A site made of β-strands and an adjoining loop asks a binder to handle several kinds of chemistry at once. On this bacterial beta-fructofuranosidase, backbone groups that need hydrogen-bond partners lie among greasy aromatic and aliphatic side chains, with both acidic and basic residues close by.

Target sequence: MMTYTISRAEQVLQTQRQALNLRWYPHYHLAARAGWINDPNGLVWFDGWYHAFYQHHPYSTQWGPMHWGHARSKDLVHWEHLPVALAPEGPEDKDGCFSGSAVVDGDTLALIYTGHKFHGDPGDEANLYQVQCLATSRDGIHFERQGMVVDTPPGMHHFRDPKVWREGDSWYMIVGAREGDTGQVRLYRSADLRQWQDAGCWMKRKAPWAICGSARTSSPSTANAF

Starting minibinder sequence: MAEYESLKKEIRELQGEEVAVELIKLPDGRFFVRVYDAEDEDGTGFSELMIPFDDAEEVEANFSKLLAQALVIADKILS

All structures and outcomes here were computed by a structure prediction model, and none was measured in a laboratory. The binder has 79 residues and carried every mutation, while all residues numbered above 160 belong to the target.

In the starting model, the binder's fourth strand ran along the target, with backbone hydrogen bonds from Glu48 to Met203 and from Met50 to Cys201. A binder helix lay over the neighboring strands. Each round began from the best design so far and was compared with it, and mutations were carried forward only where stated.

## Round 1: Lys76 and Ile77

The first variant had methionine in place of Lys76 and phenylalanine in place of Ile77, both on the helix. Lys76 had rested on the target's Trp165, and Ile77 against Ile174, Val185 and Trp202. The pair ranked worse than the start, and the model could not place the binder with confidence. A phenyl ring may have been too bulky for the isoleucine's niche, though either mutation could have been responsible.

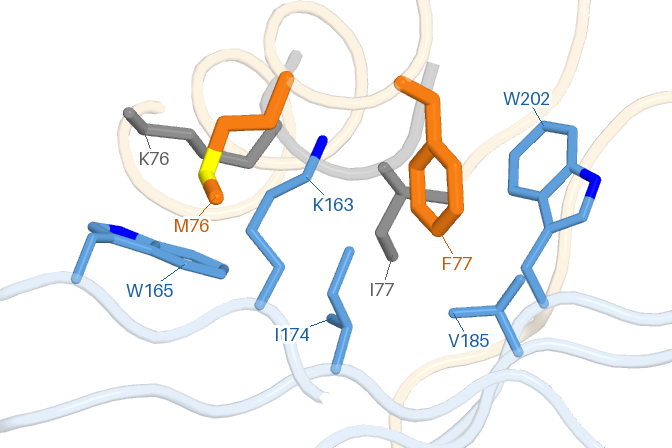
Phenylalanine in place of Ile77 and methionine in place of Lys76, overlaid on the earlier pose, with old side chains gray, new ones orange and target residues, including Trp165, Ile174 and Trp202, blue. These views use one predicted model apiece and draw its polar contacts as dashes; some don't hold up in repeat predictions, and the text doesn't count them.

## Round 2: Pro52 and Val72

This round put lysine in place of Pro52 on the fourth strand and arginine in place of Val72 on the helix. The proline had only grazed Arg189, Ala199 and Gly200, while the valine lay against Glu167. Predicted binding was far stronger, and both mutations were carried forward.

The binder shifted, and the Lys52 backbone formed hydrogen bonds with Arg189 and with the backbone of Ala199. Arg72 made a salt bridge to Glu167, Gln69 gained a hydrogen bond to Tyr172, and Ile77 lost touch with Val185. Proline has no amide hydrogen to donate, so removing it plausibly extended the strand pairing, while arginine offered the target's acid a complementary charge. Their shares of the gain could not be separated.

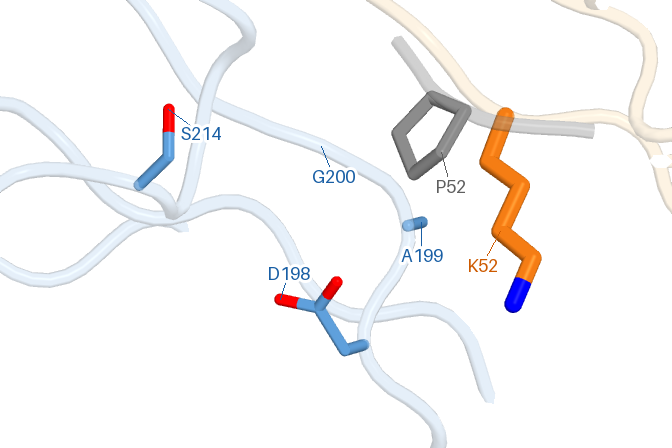
Lysine in place of Pro52, beside the target's Asp198, Ala199 and Gly200.

## Round 3: Thr44 and Leu49

Next came tryptophan in place of Thr44, a loop residue touching Pro208, and phenylalanine in place of Leu49, a strand residue lying on Trp202. The variant came out far behind in the prediction and had no reliable pose. Both side chains grew, so crowding at either contact was a possible cause.

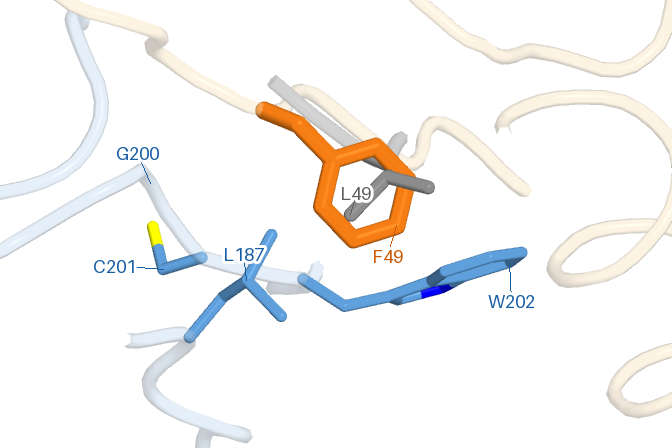
Phenylalanine in place of Leu49, overlaid on the earlier pose near the target's Leu187 and Trp202.

## Round 4: Met1 and Lys52

Alanine in place of Met1, which had brushed Trp209, was combined with isoleucine in place of Lys52, whose backbone bonded to Arg189 and Ala199. The combination was predicted to be very damaging, and its placement was uncertain. Isoleucine can make the same backbone bonds, so if position 52 was responsible, merely avoiding proline was not enough. Lysine's charge or flexibility may also have mattered.

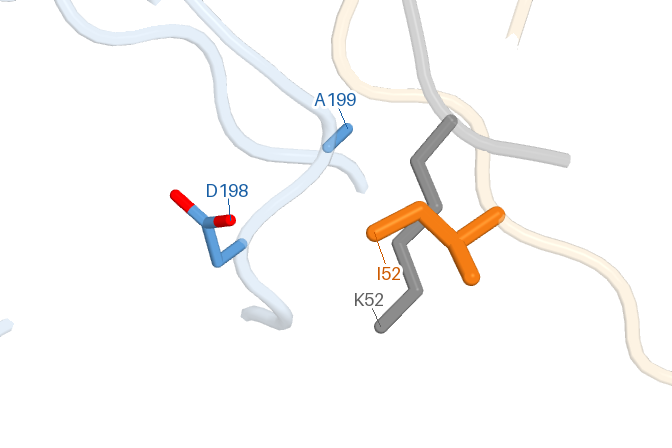
Isoleucine in place of Lys52, superimposed on the earlier pose by the target's Asp198 and Ala199.

## Round 5: Glu48 and Ile73

The mutations were leucine in place of Glu48 and serine in place of Ile73. Besides its backbone bond to Met203, Glu48 had formed a salt bridge with Arg205, while Ile73 reached from the helix to Trp165, Tyr172 and Leu187. The design ranked far worse, with no dependable arrangement on the target. Losing a charge pair and shrinking a hydrophobic anchor could each have contributed.

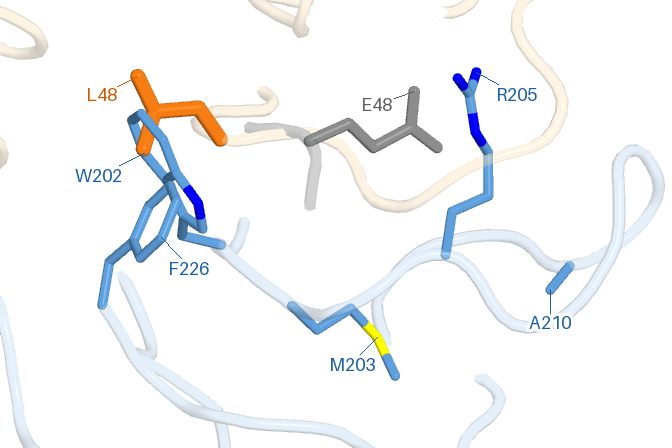
Leucine in place of Glu48, laid onto the earlier pose with the target's Trp202, Met203 and Arg205.

## Round 6: Asp42 and Leu49

This variant carried alanine in place of Asp42, a loop residue without a lasting target contact, and phenylalanine in place of Leu49, the neighbor of Trp202. It was computed to be highly unfavorable and could not be positioned reliably. Phenylalanine at 49 had now fared poorly with two different partners, which suggested a steric misfit, although it was never tested alone.

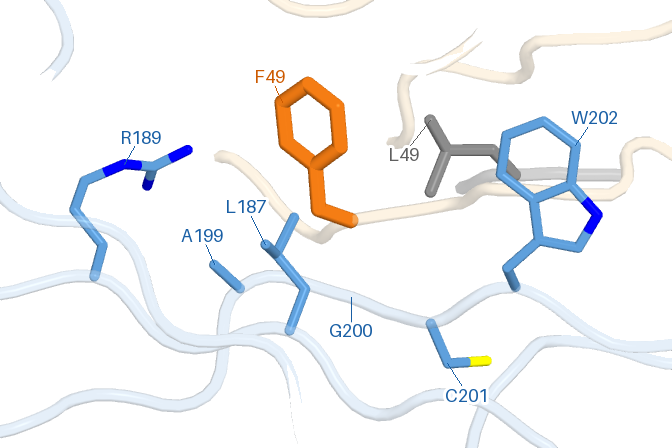
Phenylalanine in place of Leu49, overlaid on the earlier pose beside the target's Gly200, Cys201 and Trp202.

## Round 7: Glu48 and Ile51

The fourth strand received leucine in place of Glu48 and valine in place of Ile51. Glu48 had engaged Met203 and Arg205, and Ile51 had leaned on Leu187. Predicted binding was far weaker, and no trustworthy pose emerged. Leucine cannot form a salt bridge, and the shorter valine may have covered Leu187 less well.

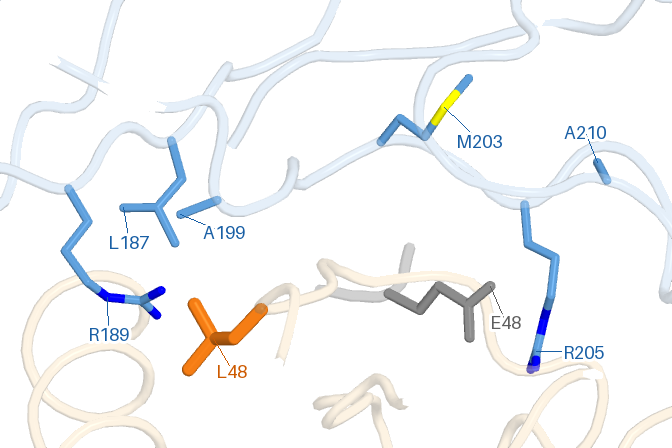
Leucine in place of Glu48, set on the earlier pose near the target's Met203, Arg205 and Ala210.

## Round 8: Arg72 and Ile77

The helix received asparagine in place of Arg72, the salt-bridge partner of Glu167, and arginine in place of Ile77, which touched Ile174 and Trp202. The pair ranked far worse and left the binder's position unresolved. The likely costs were a lost ion pair and a charge pushed into a nonpolar patch.

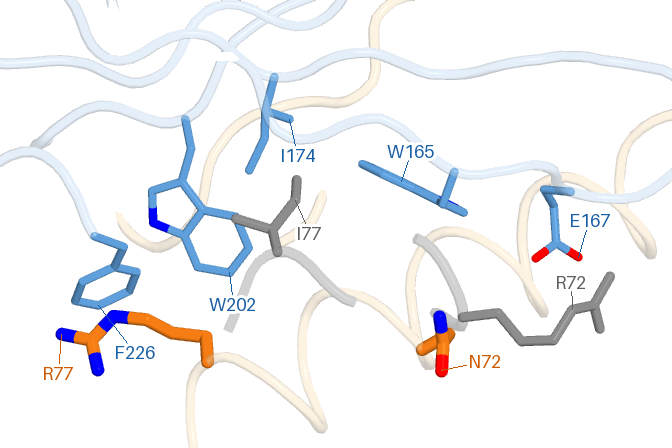
Arginine in place of Ile77 and asparagine in place of Arg72, overlaid on the earlier pose with the target's Glu167, Ile174 and Trp202.

## Round 9: Glu48 and Phe53

Leucine in place of Glu48, the partner of Met203 and Arg205, was now paired with valine in place of Phe53, a strand residue that had skimmed Arg189. The variant came out behind in the prediction.

In a shifted pose, Leu48 kept the backbone bond to Met203 but lost Arg205, and Val53 had no persistent contact. Ser47 gained a hydrogen bond to Trp202, Asp54 a salt bridge to Arg189, and Ile77 a contact with Val185. These additions apparently did not make up for the losses.

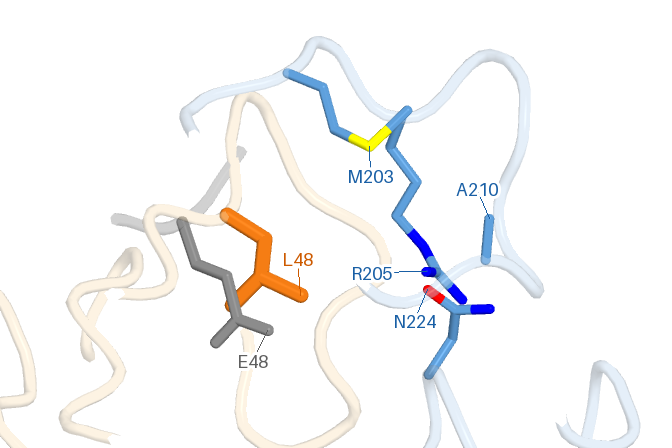
Leucine in place of Glu48, with the target's Met203, Arg205 and Ala210.

## Round 10: Gly43 and Ile51

This round tried asparagine in place of Gly43, whose loop backbone bonded to Arg205, and valine in place of Ile51, which met Leu187. The change was predicted to be very damaging, with no convincing pose. The loop may have needed glycine's flexibility, or valine may have been too short, as suspected in round 7.

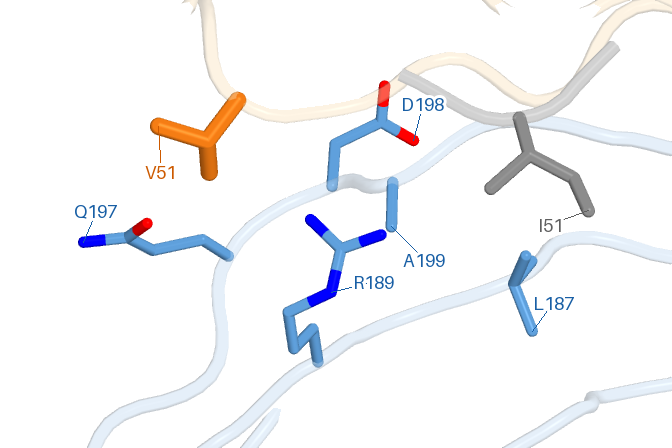
Valine in place of Ile51, laid onto the earlier pose near the target's Leu187, Arg189 and Ala199.

## Round 11: Met1 and Asp42

Two loop positions changed, with valine in place of Met1 and phenylalanine in place of Asp42. Met1 had made only glancing contact with Trp209, and Asp42 had no regular partner. The design ranked far worse and could not be placed with confidence. The contacts did not explain so large a loss.

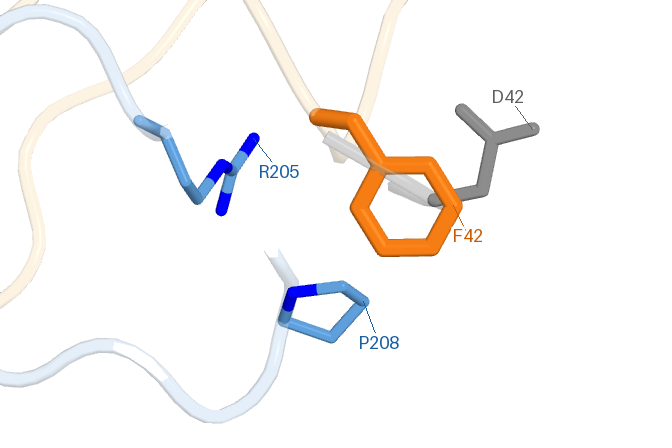
Phenylalanine in place of Asp42, superimposed on the earlier pose by the target's Arg205 and Pro208.

## Round 12: Phe46 and Gln69

Glutamate in place of Phe46 came with isoleucine in place of Gln69. In the loop, Phe46 had shared a backbone hydrogen bond with Arg205, and on the helix Gln69 had hydrogen-bonded to Tyr172. The variant came out ahead in the prediction and became the best design so far.

Ile69 lay against Tyr172, while Glu46 only brushed Met203 and Arg205. Ile77 regained Val185, and Leu78 left Trp202. Nonpolar contact may have suited the tyrosine ring better than a hydrogen bond, and an acid near Arg205 may have helped electrostatically, but neither mutation was tested separately.

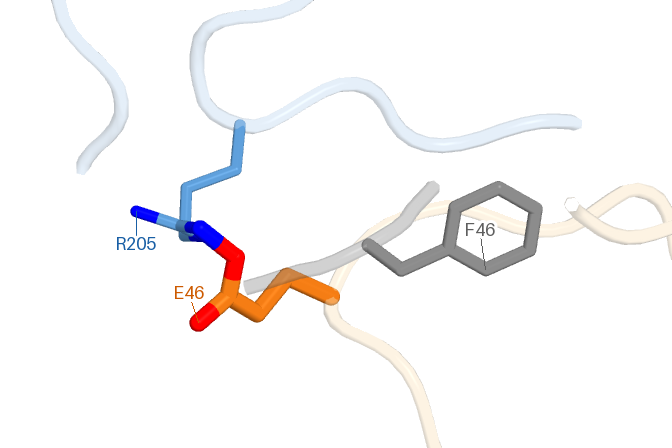
Glutamate in place of Phe46 beside the target's Arg205, with the old binder laid onto the new pose.

## Round 13: Leu49

The only mutation was aspartate in place of Leu49, the strand residue resting on Trp202. Predicted binding was far weaker, and the model found no secure pose. A short, charged side chain probably could not cover the indole ring as leucine had, and aspartate is also a poor strand former.

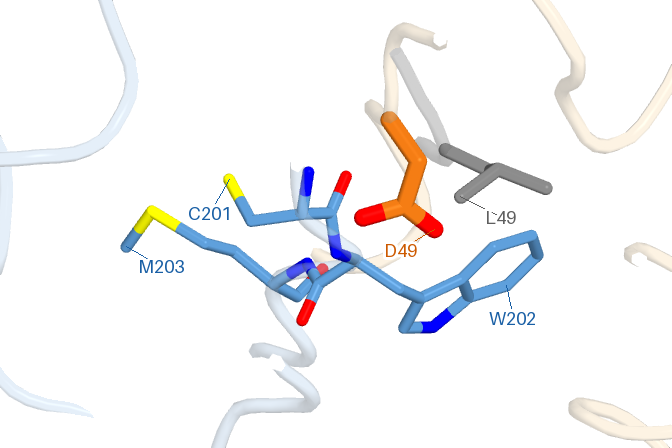
Aspartate in place of Leu49, overlaid on the earlier pose with the target's Cys201, Trp202 and Met203.

## Round 14: Glu48

Leucine in place of Glu48 was tested alone. In the model of the best design so far, Glu48 showed just its backbone bond to Met203. The mutation was computed to be highly unfavorable.

The binder moved, leaving Leu48 in faint contact with Trp202 and Met203. Both its backbone bond and the one from Met50 to Cys201 were gone. Glutamate therefore seemed to help hold the strands together, perhaps through attraction to Arg205, although there had been no steady salt bridge to lose in this comparison.

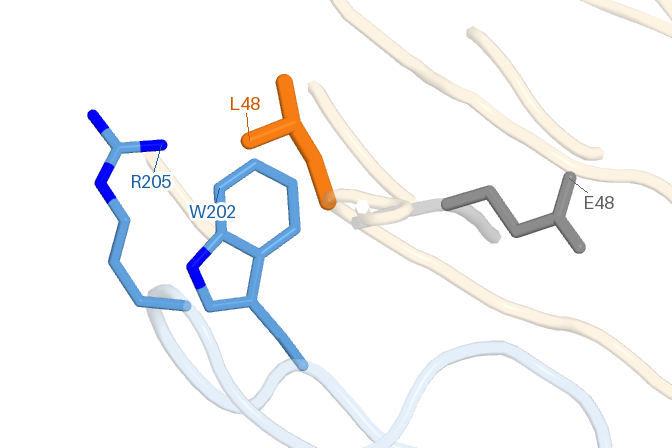
Leucine in place of Glu48, next to the target's Trp202 and Arg205.

## Round 15: Leu49

This round put lysine in place of Leu49, again changing the side chain that met Trp202. The variant ranked far worse, and its position on the target was uncertain. With both charges unfavorable here, the likeliest cause was the loss of leucine's nonpolar contact with the tryptophan.

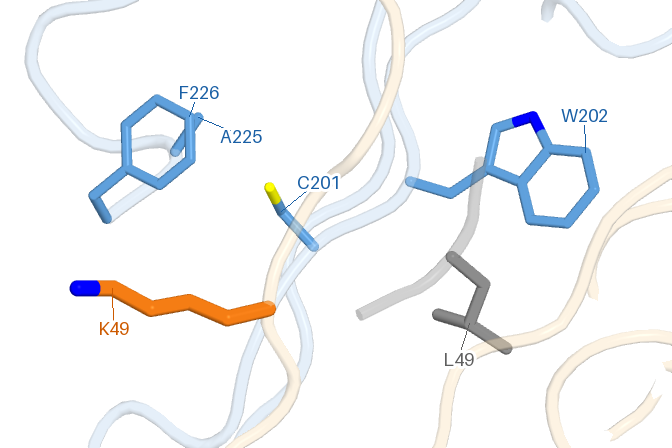
Lysine in place of Leu49, set on the earlier pose near the target's Cys201 and Trp202.

## Round 16: Leu66

The helix received glutamate in place of Leu66, which had made no consistent contact with the target. The mutation was predicted to be advantageous and was carried forward.

Glu66 only just reached Tyr172. Elsewhere, Asp40 gained a backbone hydrogen bond to Arg205, and Ile69 added a contact with Glu167. A polar residue may have suited the rim of the interface and let the binder settle, but its own slight contact did not explain the gain.

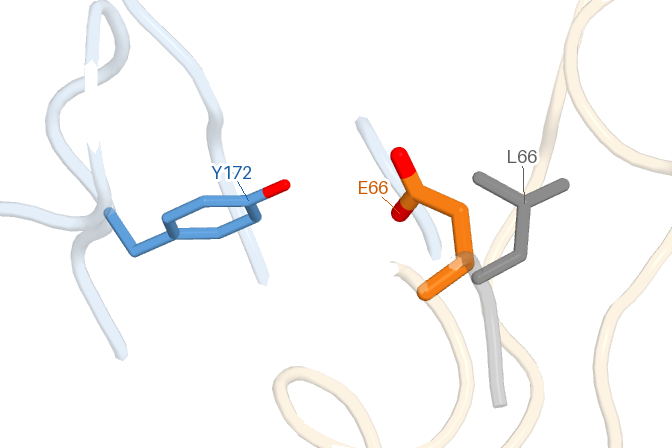
Glutamate in place of Leu66 near the target's Tyr172, with the old binder laid onto the new pose.

## Round 17: Tyr4 and Glu48

Asparagine in place of Tyr4 was combined with isoleucine in place of Glu48. Tyr4 had reached from a loop to Pro208, while Glu48 bonded to the Met203 backbone and again formed a salt bridge with Arg205. The variant came out far behind in the prediction, without a credible pose. This fitted the earlier results for a nonpolar residue at 48, though losing the tyrosine ring may have added to the cost.

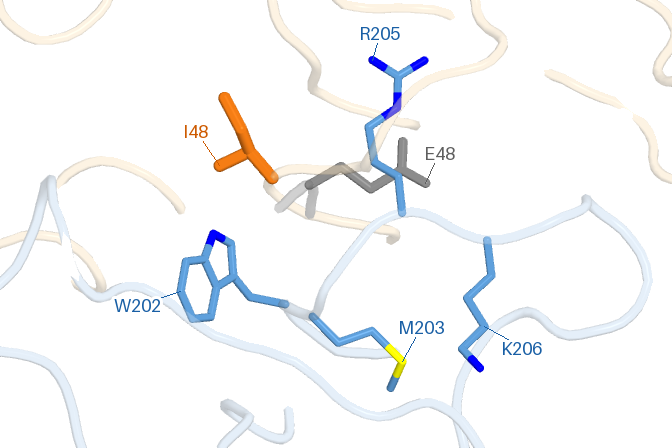
Isoleucine in place of Glu48, overlaid on the earlier pose with the target's Trp202, Met203 and Arg205.

## The resulting design

The best design overall came from round 16: MAEYESLKKEIRELQGEEVAVELIKLPDGRFFVRVYDAEDEDGTGESELMIKFDDAEEVEANFSKELAIALRIADKILS

It carried Lys52 and Arg72 from round 2, Glu46 and Ile69 from round 12, and Glu66. It ranked far better than the start, and its interface was predicted with confidence. In this model Glu46 made the backbone bond to Arg205 once made by Phe46, while Leu26, Phe32 and Met50 gathered around the target's Ile211.

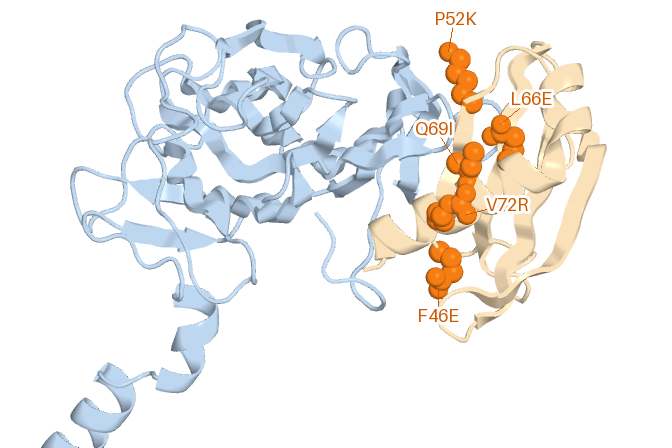
The whole final complex, with the target pale blue, the binder pale orange and the side chains that differ from the start as orange spheres.

## What this target wants from a binder

The predictions favored a binder strand that paired its backbone with the target's Met203, Cys201 and Ala199 through positions 48, 50 and 52. Along it they preferred glutamate at 48 near Arg205 and leucine at 49 on Trp202, both supported by single mutations. Paired mutations also pointed to isoleucine at 51 and lysine at 52.

On the helix, the favored arrangement had isoleucines at 69, 73 and 77 covering the patch around Tyr172, Leu187 and Trp202, arginine at 72 facing Glu167, and glutamate at the peripheral position 66. Of these, only the last was tested alone.

The predictions argued most clearly against an aliphatic residue at 48 and either charge at 49. More tentatively, they disfavored phenylalanine at 49, proline or isoleucine at 52, smaller side chains at 51 or 73, and bulky or charged ones at 77.